# Mutating a nanobody against barrier-to-autointegration factor

The target was barrier-to-autointegration factor from Mytilus.

Target sequence: MATPSAKHATFASRSIKGVGVGDVPGIGDKSKERLSKEKITKAQQLLGHFLILDMDKEKFKDFLQKFGMNEKQQTDAFNAVNDWAEQHL

Starting nanobody, numbered sequentially along the chain: EVQLVESGGGLVQPGGSLRLSCAASGFTISDSITAWFRQAPGKEREFVAESYTESLSTYGASVVGRFTMSRDDSKNTVYLQMNSLRAEDTAVYYCAAILYEEDVPIKLYWGQGTLVTVSS

Co-folded model of the target and the binder:
Amino acid sequence: MATPSAKHATFASRSIKGVGVGDVPGIGDKSKERLSKEKITKAQQLLGHFLILDMDKEKFKDFLQKFGMNEKQQTDAFNAVNDWAEQHL
Amino acid sequence: EVQLVESGGGLVQPGGSLRLSCAASGFTISDSITAWFRQAPGKEREFVAESYTESLSTYGASVVGRFTMSRDDSKNTVYLQMNSLRAEDTAVYYCAAILYEEDVPIKLYWGQGTLVTVSS
């Protein structure tokens, strides 16, 4: 992807506090429902998982795959969460 | 000062059980994500378990069904109950916590670790 989407740019540029998990790029309604079944409803929780997995791209994508996310969705979510971490951490 | 102090490690036979404790100070564990990791000699650090809420925990594939994470908010302490231990569970076990601040960087803290040896 040569240019980030508006959703990505918005997510990466702002505070993660209170942000719903569905506002993370790559996470649509079906993924949101599956994550909710495991009580993952906030973007902070997803970021926490990312950090706990040592910011590792493949481990994070494998984690997301458990919630039915395809390759593109996994990549979009990783890029957004990683970008947020680089700008704010 | 934020600190995490693990205890409860030791020598145990295969099939045995241990309970690890991680005492937190300088923050409230109910406001954080807490997790357990382990590192065996010559291996990379491995995720063991994490907790998001009082009732929600996630486990690594190698320990699911055998390990249970819990916490006691009144003692500001997290626990890892380890059952049906195997030689492969031999490692230094680390407690970790992620703290969130108001619209600022998330910070990851580590304990010093406690050694668990599973050997006959």

Every structure and binding outcome described here was computed, and none was measured.

1. The predicted effect of E102F+D103Y+P105L was to weaken binding, so the starting design remained the parent sequence. All three mutations lay in the binder's CDR3, where Glu102 and Asp103 had grazed target Lys17 and Pro105 had grazed target Leu89. The candidate could not be placed reliably on the target. Removing two negative charges near a lysine may have hurt, but such faint contacts explained little.

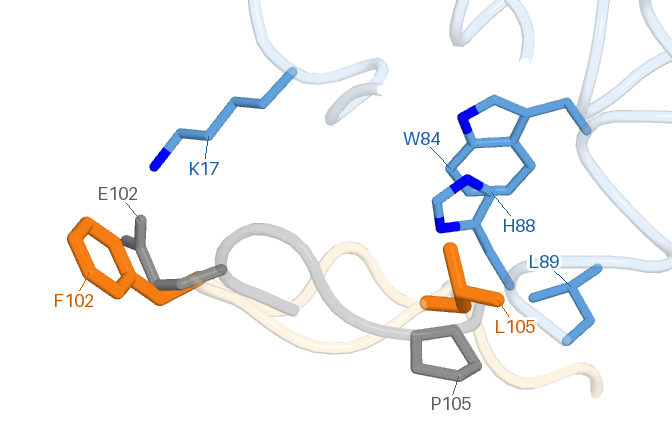
P105L and E102F near target Lys17, Trp84 and Leu89, with the variant laid onto the earlier pose, old side chains in gray, new ones in orange and target residues in blue. These views use one predicted model apiece and draw its polar contacts as dashes; a bond that most other predictions lack is treated as absent in the text.

2. Carrying L56H+I98Y+L108F, the binder was predicted to be impaired relative to the parent sequence, and it was set aside. Leu56 in CDR2 had rested against target Glu38. In CDR3, Ile98 had lain against target Leu51 and Ile52, with Leu108 just reaching Leu51. No dependable binding arrangement emerged. Two aromatic rings may have crowded this hydrophobic helical surface, although the more polar His56 could also have contributed.

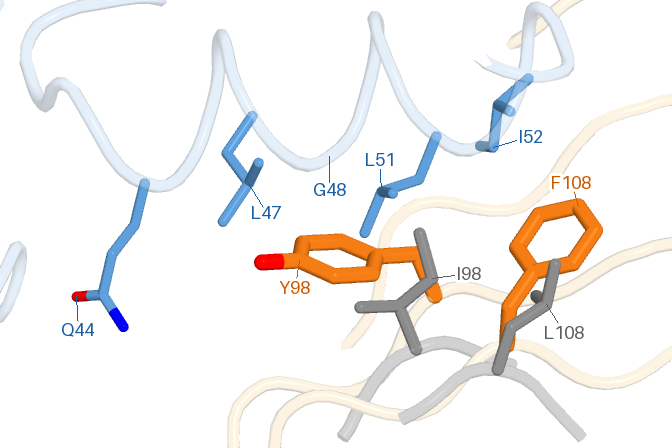
I98Y and L108F beside target Leu47, Gly48, Leu51 and Ile52.

3. The predicted affinity conferred by A35N+Y52F trailed that of the parent sequence, which was kept. Ala35 in CDR1 had contacted target Ile52, and Tyr52 in CDR2 had leaned on target Ile40 and His49. The candidate's position on the target was uncertain. Asparagine put a polar amide where a methyl group had met a hydrophobic surface, while phenylalanine lacked tyrosine's hydroxyl, and either could have been costly.

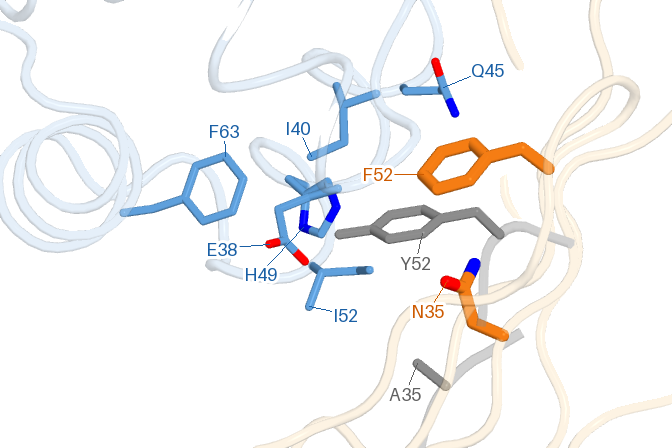
Y52F and A35N with target Ile40, Gln45, His49 and Ile52.

4. Given T58N+P105I, the candidate was expected to far surpass the parent sequence in binding, and it became the new parent. In CDR2, Thr58 had made no lasting contact, whereas Asn58 formed a hydrogen bond to target Lys66. In CDR3, Ile105 settled against target Ile16, Gln44 and Trp84, where proline had only brushed Leu89. Binder Tyr52 and Thr53 also gained contact with target Lys39, and binder Leu56 with target Phe63. A longer polar side chain and a branched hydrophobic one apparently suited their surroundings, though their contributions could not be separated. Leucine at 105 had brought no such gain in candidate 1, but it had different accompanying mutations.

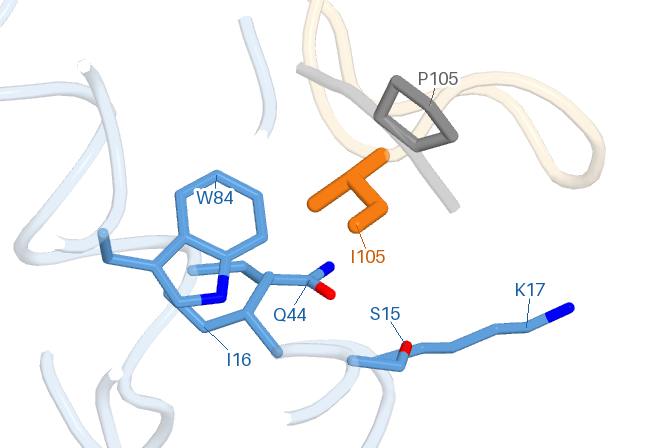
P105I near target Ile16, Gln44 and Trp84, with the old binder laid onto the new pose.

5. Following I33T+Y100K, the target was predicted to be bound far worse than by the parent sequence, and both mutations were dropped. Ile33 in CDR1 had covered target Gly48, His49 and Ile52, while Tyr100 in CDR3 had lain along target Gln44 and Gln45. The model found no convincing complex. A smaller, polar threonine and a flexible, charged lysine were probably poor substitutes for the surfaces that had fitted against this helix.

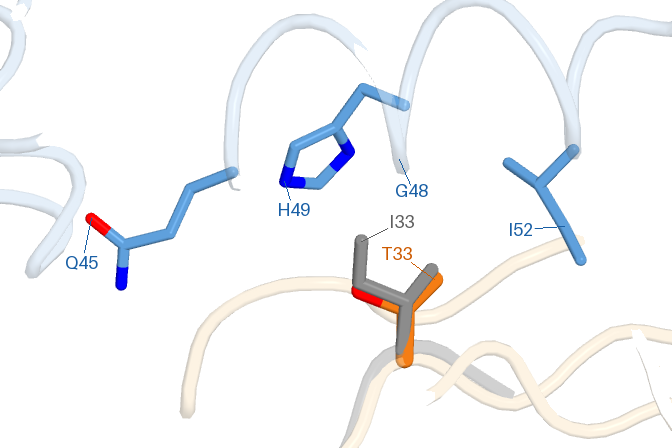
I33T beside target Gly48, His49 and Ile52, with the variant laid onto the earlier pose.

6. In predicted binding, the I33Q+T53W+I106V candidate was severely impaired, and the parent sequence stood. Gln33 only skimmed target Gln45 and His49, giving up isoleucine's fit against Gly48 and Ile52. In CDR2, Trp53 still met target Lys39 but lost threonine's hydrogen bond and contact with Glu38. Val106 in CDR3 preserved contact with target Leu47 and Leu51, making it the least likely cause. Binder Tyr52 reached target Phe63 but lost a hydrogen bond to the Lys39 backbone, and framework Phe37 and Phe47 parted from target Asp54 and Lys59, respectively.

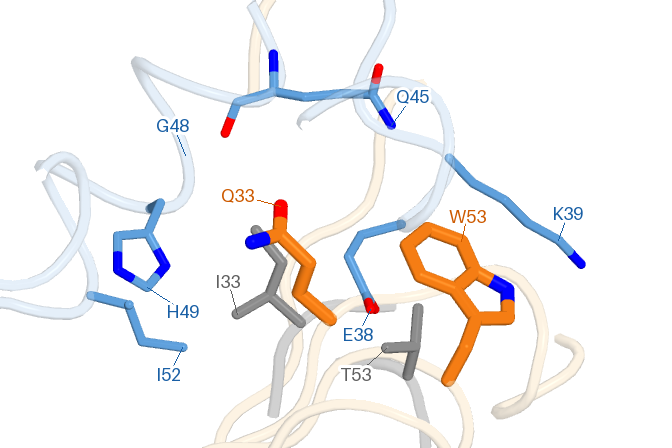
I33Q and T53W with target Glu38, Lys39, Gly48, His49 and Ile52.

7. What S57R+Y100F did to predicted binding was strengthen it, and this candidate became the parent sequence. Ser57 in CDR2 had scarcely reached target Lys66, whereas Arg57 hydrogen-bonded to it through the binder's backbone, so the new positive charge was not evidently responsible. Phe100 retained tyrosine's contacts with target Gln44 and Gln45 and added Gly48. Glycine leaves a helix backbone exposed for a flat ring to lie against, and the hydroxyl appeared dispensable here. Neither mutation was tested alone.

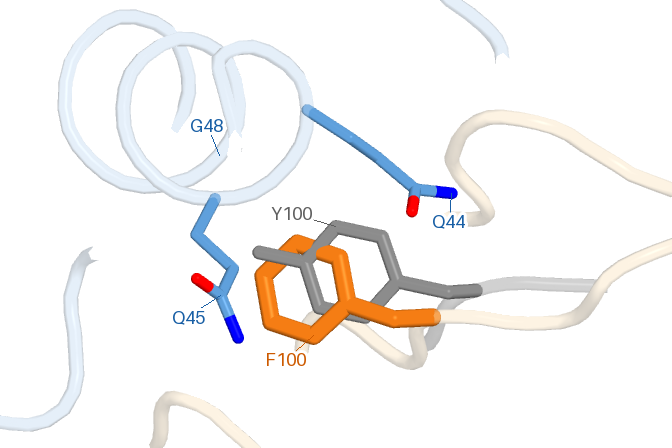
Y100F against target Gln44, Gln45 and Gly48.

8. With Y52K+D103L, the binder was predicted to be greatly impaired relative to the parent sequence, and it was discarded. Tyr52 had nestled among target Lys39, Ile40 and His49, forming hydrogen bonds to Gln45 and the Lys39 backbone. Lys52 made only glancing contacts, even with the oppositely charged target Glu38. Leu103 lost aspartate's faint contact with target Lys17. The bond from binder Arg57 to target Lys66 also disappeared, as did the contact of binder Phe47 with target Lys59. Losing tyrosine's combination of ring and hydroxyl seemed the larger cost.

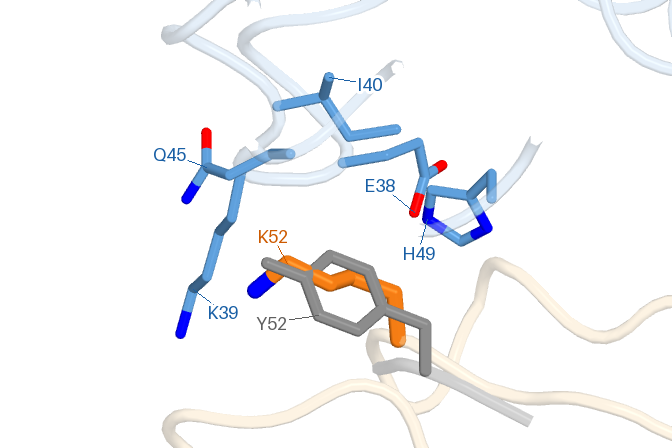
Y52K among target Glu38, Lys39, Ile40, Gln45 and His49.

9. The computed affinity conferred by A35K+S55Y fell far below that of the parent sequence, which was retained. Ala35 had sat against target Ile52, and Ser55 in CDR2 had donated a hydrogen bond to target Glu38. The candidate had no well-defined placement. Like asparagine earlier, lysine at 35 probably brought too much bulk and polarity to a hydrophobic contact. Tyrosine at 55 kept a hydroxyl but held it much farther from the backbone, perhaps beyond the glutamate.

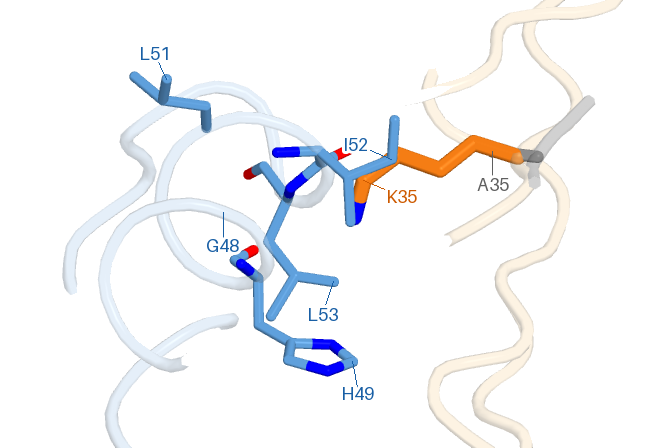
A35K near target Leu51, Ile52 and Leu53, with the variant laid onto the earlier pose.

10. Given Y52N+T53I+F100R, the candidate was expected to fall far short of the parent sequence in binding, and it was not kept. No trustworthy complex was obtained. Asn52 lacked the reach and ring that tyrosine had used at target Gln45 and His49. Ile53 shared threonine's branching but had no hydroxyl to offer target Glu38. Arg100 replaced the ring over target Gln44, Gln45 and Gly48 with a charged chain. Any of these could have accounted for the loss.

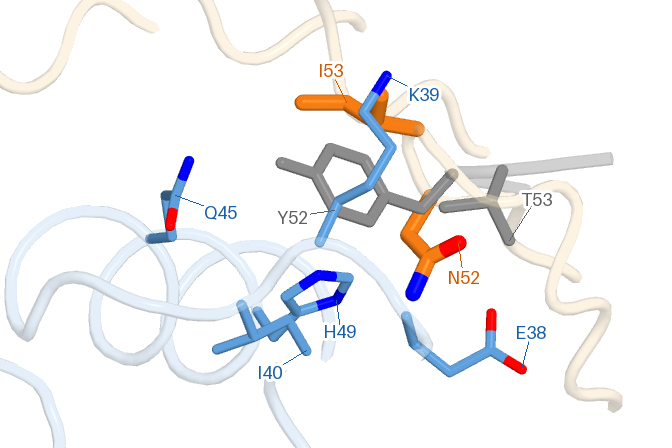
Y52N and T53I near target Glu38, Lys39, Gln45 and His49, with the variant laid onto the earlier pose.

11. After Y52L+I98S, the target was predicted to be bound much more weakly, leaving the parent sequence in place. The binder's position could not be established. Leucine at 52 was hydrophobic but could not reproduce tyrosine's hydrogen bonds to target Gln45 and the Lys39 backbone. Serine at 98 removed most of the nonpolar surface that had met target Gly48 and Ile52. The pair probably weakened neighboring parts of the interface together.

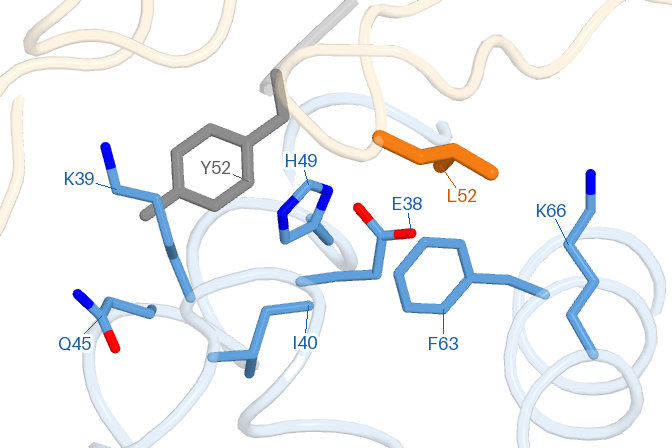
Y52L near target Lys39, Ile40, Gln45 and His49, with the variant laid onto the earlier pose.

12. As modelled, binding by the L56T+D103W candidate was greatly impaired, and neither mutation was carried forward. Leu56 had spanned target Glu38 and Phe63, whereas the shorter Thr56 reached only Phe63. Trp103 found no stable partner in place of aspartate's light contact with target Lys17, although binder Glu50 gained contact with target Leu53. Reduced hydrophobic coverage at 56 and an unused ring at 103 were plausible costs, but these modest changes did not fully explain so large a drop.

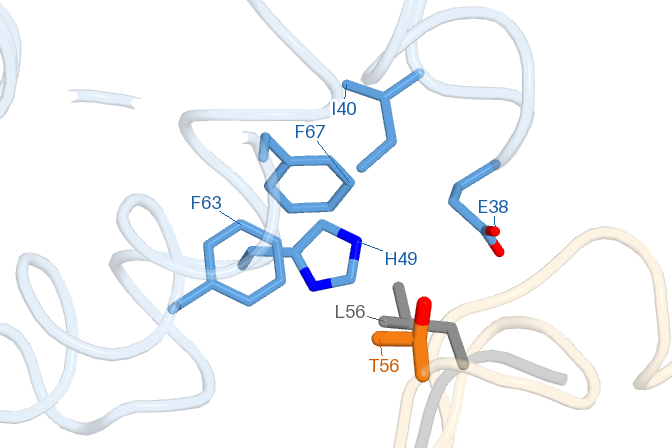
L56T beside target Glu38, Phe63 and Phe67.

13. The predicted effect of S30R+D103E was to leave binding about as it was, and the parent sequence was kept. Position 30 in CDR1 made no persistent target contact as either serine or arginine. Glu103 grazed target Lys17 just as aspartate had. One mutation thus lay outside the interface and the other conserved a charge at its edge, which was consistent with the lack of change.

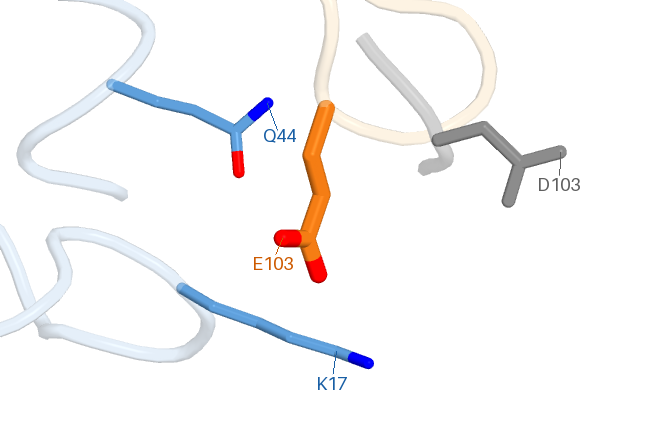
D103E near target Lys17 and Gln44, with the old binder laid onto the new pose.

14. Carrying Y52F+R57A+I98V, the binder was predicted to be far weaker than the parent sequence, and it was set aside. Phe52 lost both of tyrosine's hydrogen bonds and left target Lys39 and Ile40, lying instead against His49, Phe63 and Phe67. This suggested that the hydroxyl had helped to position the ring. Ala57 lost the backbone bond to target Lys66, and the shorter Val98 kept target Ile52 but not Gly48. Binder Ile33, Phe47 and Thr53 also separated from target Ile52, Lys59 and Lys39, respectively, so conservative-looking mutations had together loosened a broad area.

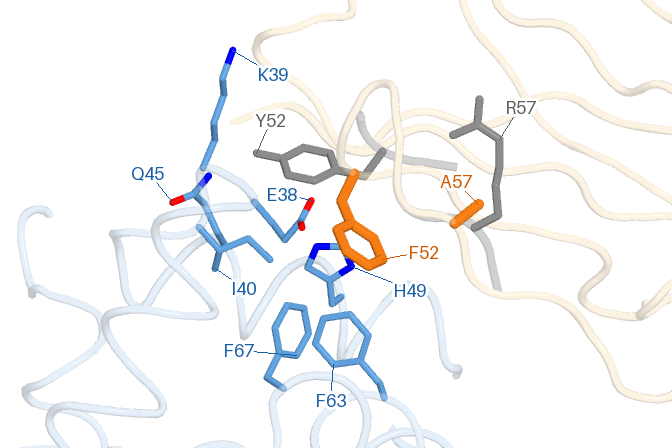
Y52F and R57A with target Lys39, Gln45, His49, Phe63 and Phe67.

15. The predicted affinity conferred by T34M+L56F+E102D exceeded that of the parent sequence, which this candidate replaced. Phe56 kept leucine's contacts with target Glu38 and Phe63 and extended to Lys66 and Phe67. A ring meeting two target phenylalanines was the likeliest source of the gain, though it was not isolated. Position 34 in CDR1 stayed out of contact, Asp102 brushed target Gln44 instead of Lys17, and binder Val104 now met Lys17. The gain came although binder Glu50 left target Ile52 and two hydrogen bonds were lost, from binder Tyr52 to the target Lys39 backbone and from binder Arg57 to target Lys66.

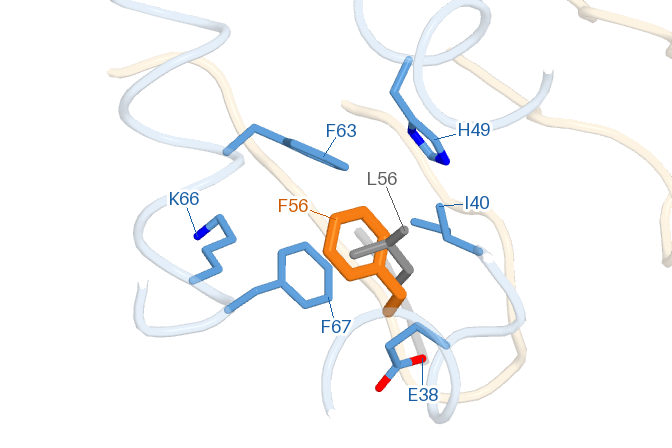
L56F among target Glu38, Phe63, Lys66 and Phe67.

16. Given Y52A+D102E, the candidate was expected to bind far less well than the parent sequence, and it was dropped. Ala52 hardly reached target His49, forfeiting contact with Lys39 and Ile40 and the hydrogen bond to Gln45. Binder Asp103 and Val104 left target Lys17, and binder Phe47 left target Lys59. New contacts with target Ile52 and Ile16 did not compensate. Because D102E merely restored the glutamate of earlier parents, removal of the tyrosine was the more probable cause.

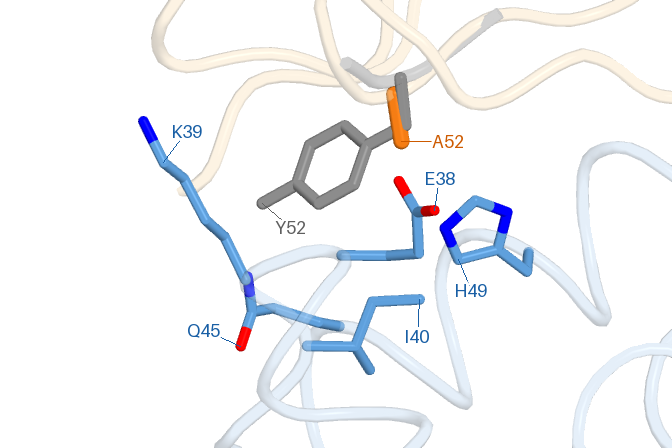
Y52A with target Lys39, Ile40, Gln45 and His49.

17. Following F56P+F100L, the target was predicted to be bound far worse than by the parent sequence, which stayed in place. The model gave no reliable arrangement of the two proteins. The mutations removed one ring from target Glu38, Phe63, Lys66 and Phe67 and another from Gln44, Gln45 and Gly48. Proline was much smaller and may have distorted CDR2, while leucine, though hydrophobic, offered no flat face to the helix.

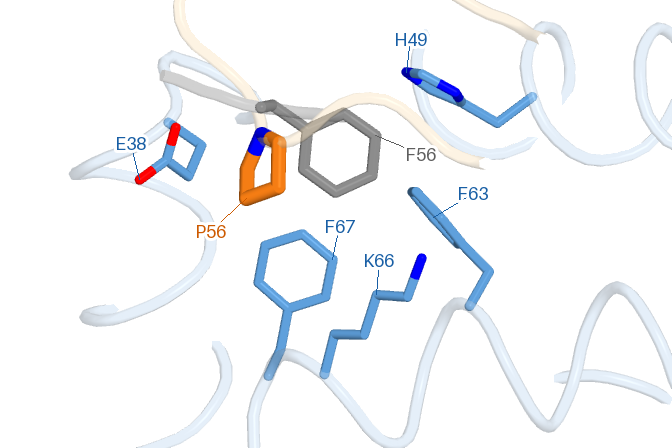
F56P near target Glu38, Phe63, Lys66 and Phe67.

18. In predicted binding, the I98F+L108F candidate was impaired, and it was not adopted. Locally, contact increased: Phe98 added target Leu51 to Gly48 and Ile52, Phe108 pressed on Ile52 where leucine had only skimmed it, and binder Phe47 and Glu50 reached Ile52 too. Elsewhere in CDR3, however, Phe100 lost target Gly48, Val104 lost target Lys17, and the Ile105 backbone lost its hydrogen bond to target Gln44. The extra bulk may have displaced the loop, which would also fit the aromatic pair in candidate 2.

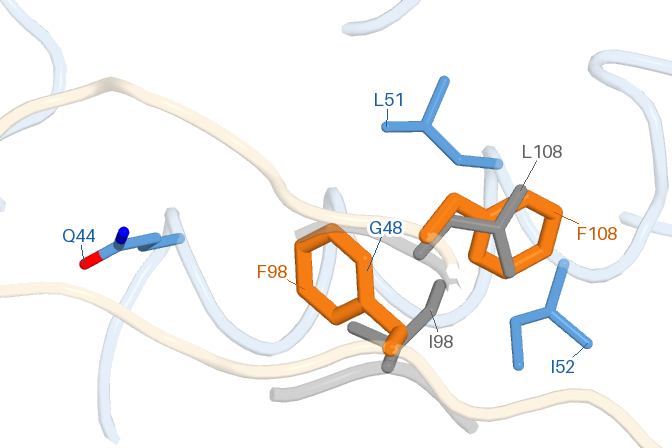
I98F and L108F against target Gly48, Leu51 and Ile52.

19. What I33H+T53R did to predicted binding was weaken it greatly, and the parent sequence was retained. The candidate could not be positioned with any certainty. Histidine, like threonine and glutamine before it, brought polarity where Ile33 had covered target Gly48, His49 and Ile52. Arginine might in principle have paired with target Glu38, but it was far longer than the threonine that had bonded there and put a positive charge near target Lys39.

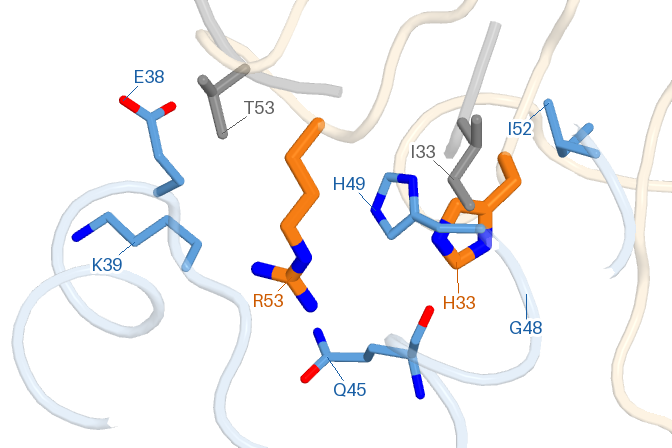
I33H and T53R with target Glu38, Lys39, Gly48, His49 and Ile52.

The best design overall was candidate 15, which carried T34M+L56F+S57R+T58N+Y100F+E102D+P105I. It was predicted to bind far better than the starting nanobody, with a confidently modelled interface.

Final sequence: EVQLVESGGGLVQPGGSLRLSCAASGFTISDSIMAWFRQAPGKEREFVAESYTESFRNYGASVVGRFTMSRDDSKNTVYLQMNSLRAEDTAVYYCAAILFEDDVIIKLYWGQGTLVTVSS

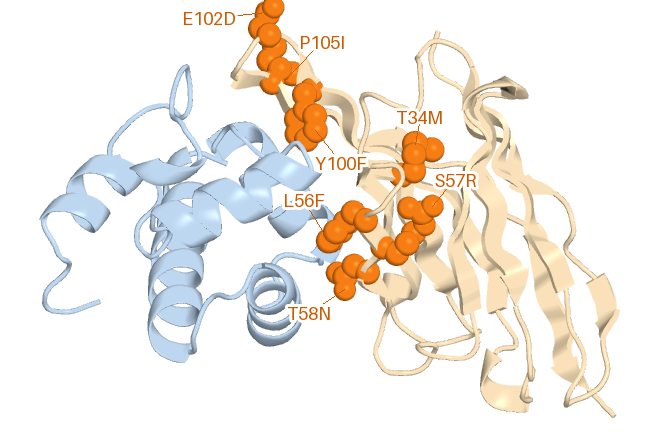
The whole final complex, with the target in pale blue, the binder in pale orange and the side chains that differ from the start as orange spheres.

Since mutations were always tested in groups, preferences at single positions remained inferences. Along the target surface from Gln44 to Ile52, the predictions favored a close, largely nonpolar fit: isoleucine at binder positions 33 and 98, a small alanine at 35 and a flat phenylalanine at 100. Binder Ile106 covered target Leu47 and Leu51, while framework Phe37 met target Ile52 and framework Phe47 met target Leu53 and Lys59. Isoleucine was favored over proline at 105, where the backbone bonded to target Gln44.

In CDR2, the predictions favored precisely placed polar groups alongside rings. Binder Tyr52 supplied a ring for target Lys39, Ile40 and His49 and a hydrogen bond to Gln45, and every candidate that replaced it fared worse. Binder Glu50 bonded to target His49, and the short hydroxyl side chains of Thr53 and Ser55 bonded to target Glu38. Phenylalanine at 56 suited target Phe63 and Phe67, with binder Asn58 beside target Lys66.

The predictions disfavored polar replacements at binder positions 33 and 35, positive charge at 100, bulky residues at 53 and 55, smaller or more polar ones at 56, and paired rings at 98 and 108. Position 30 tolerated arginine, whereas position 103, near target Lys17, appeared best left acidic.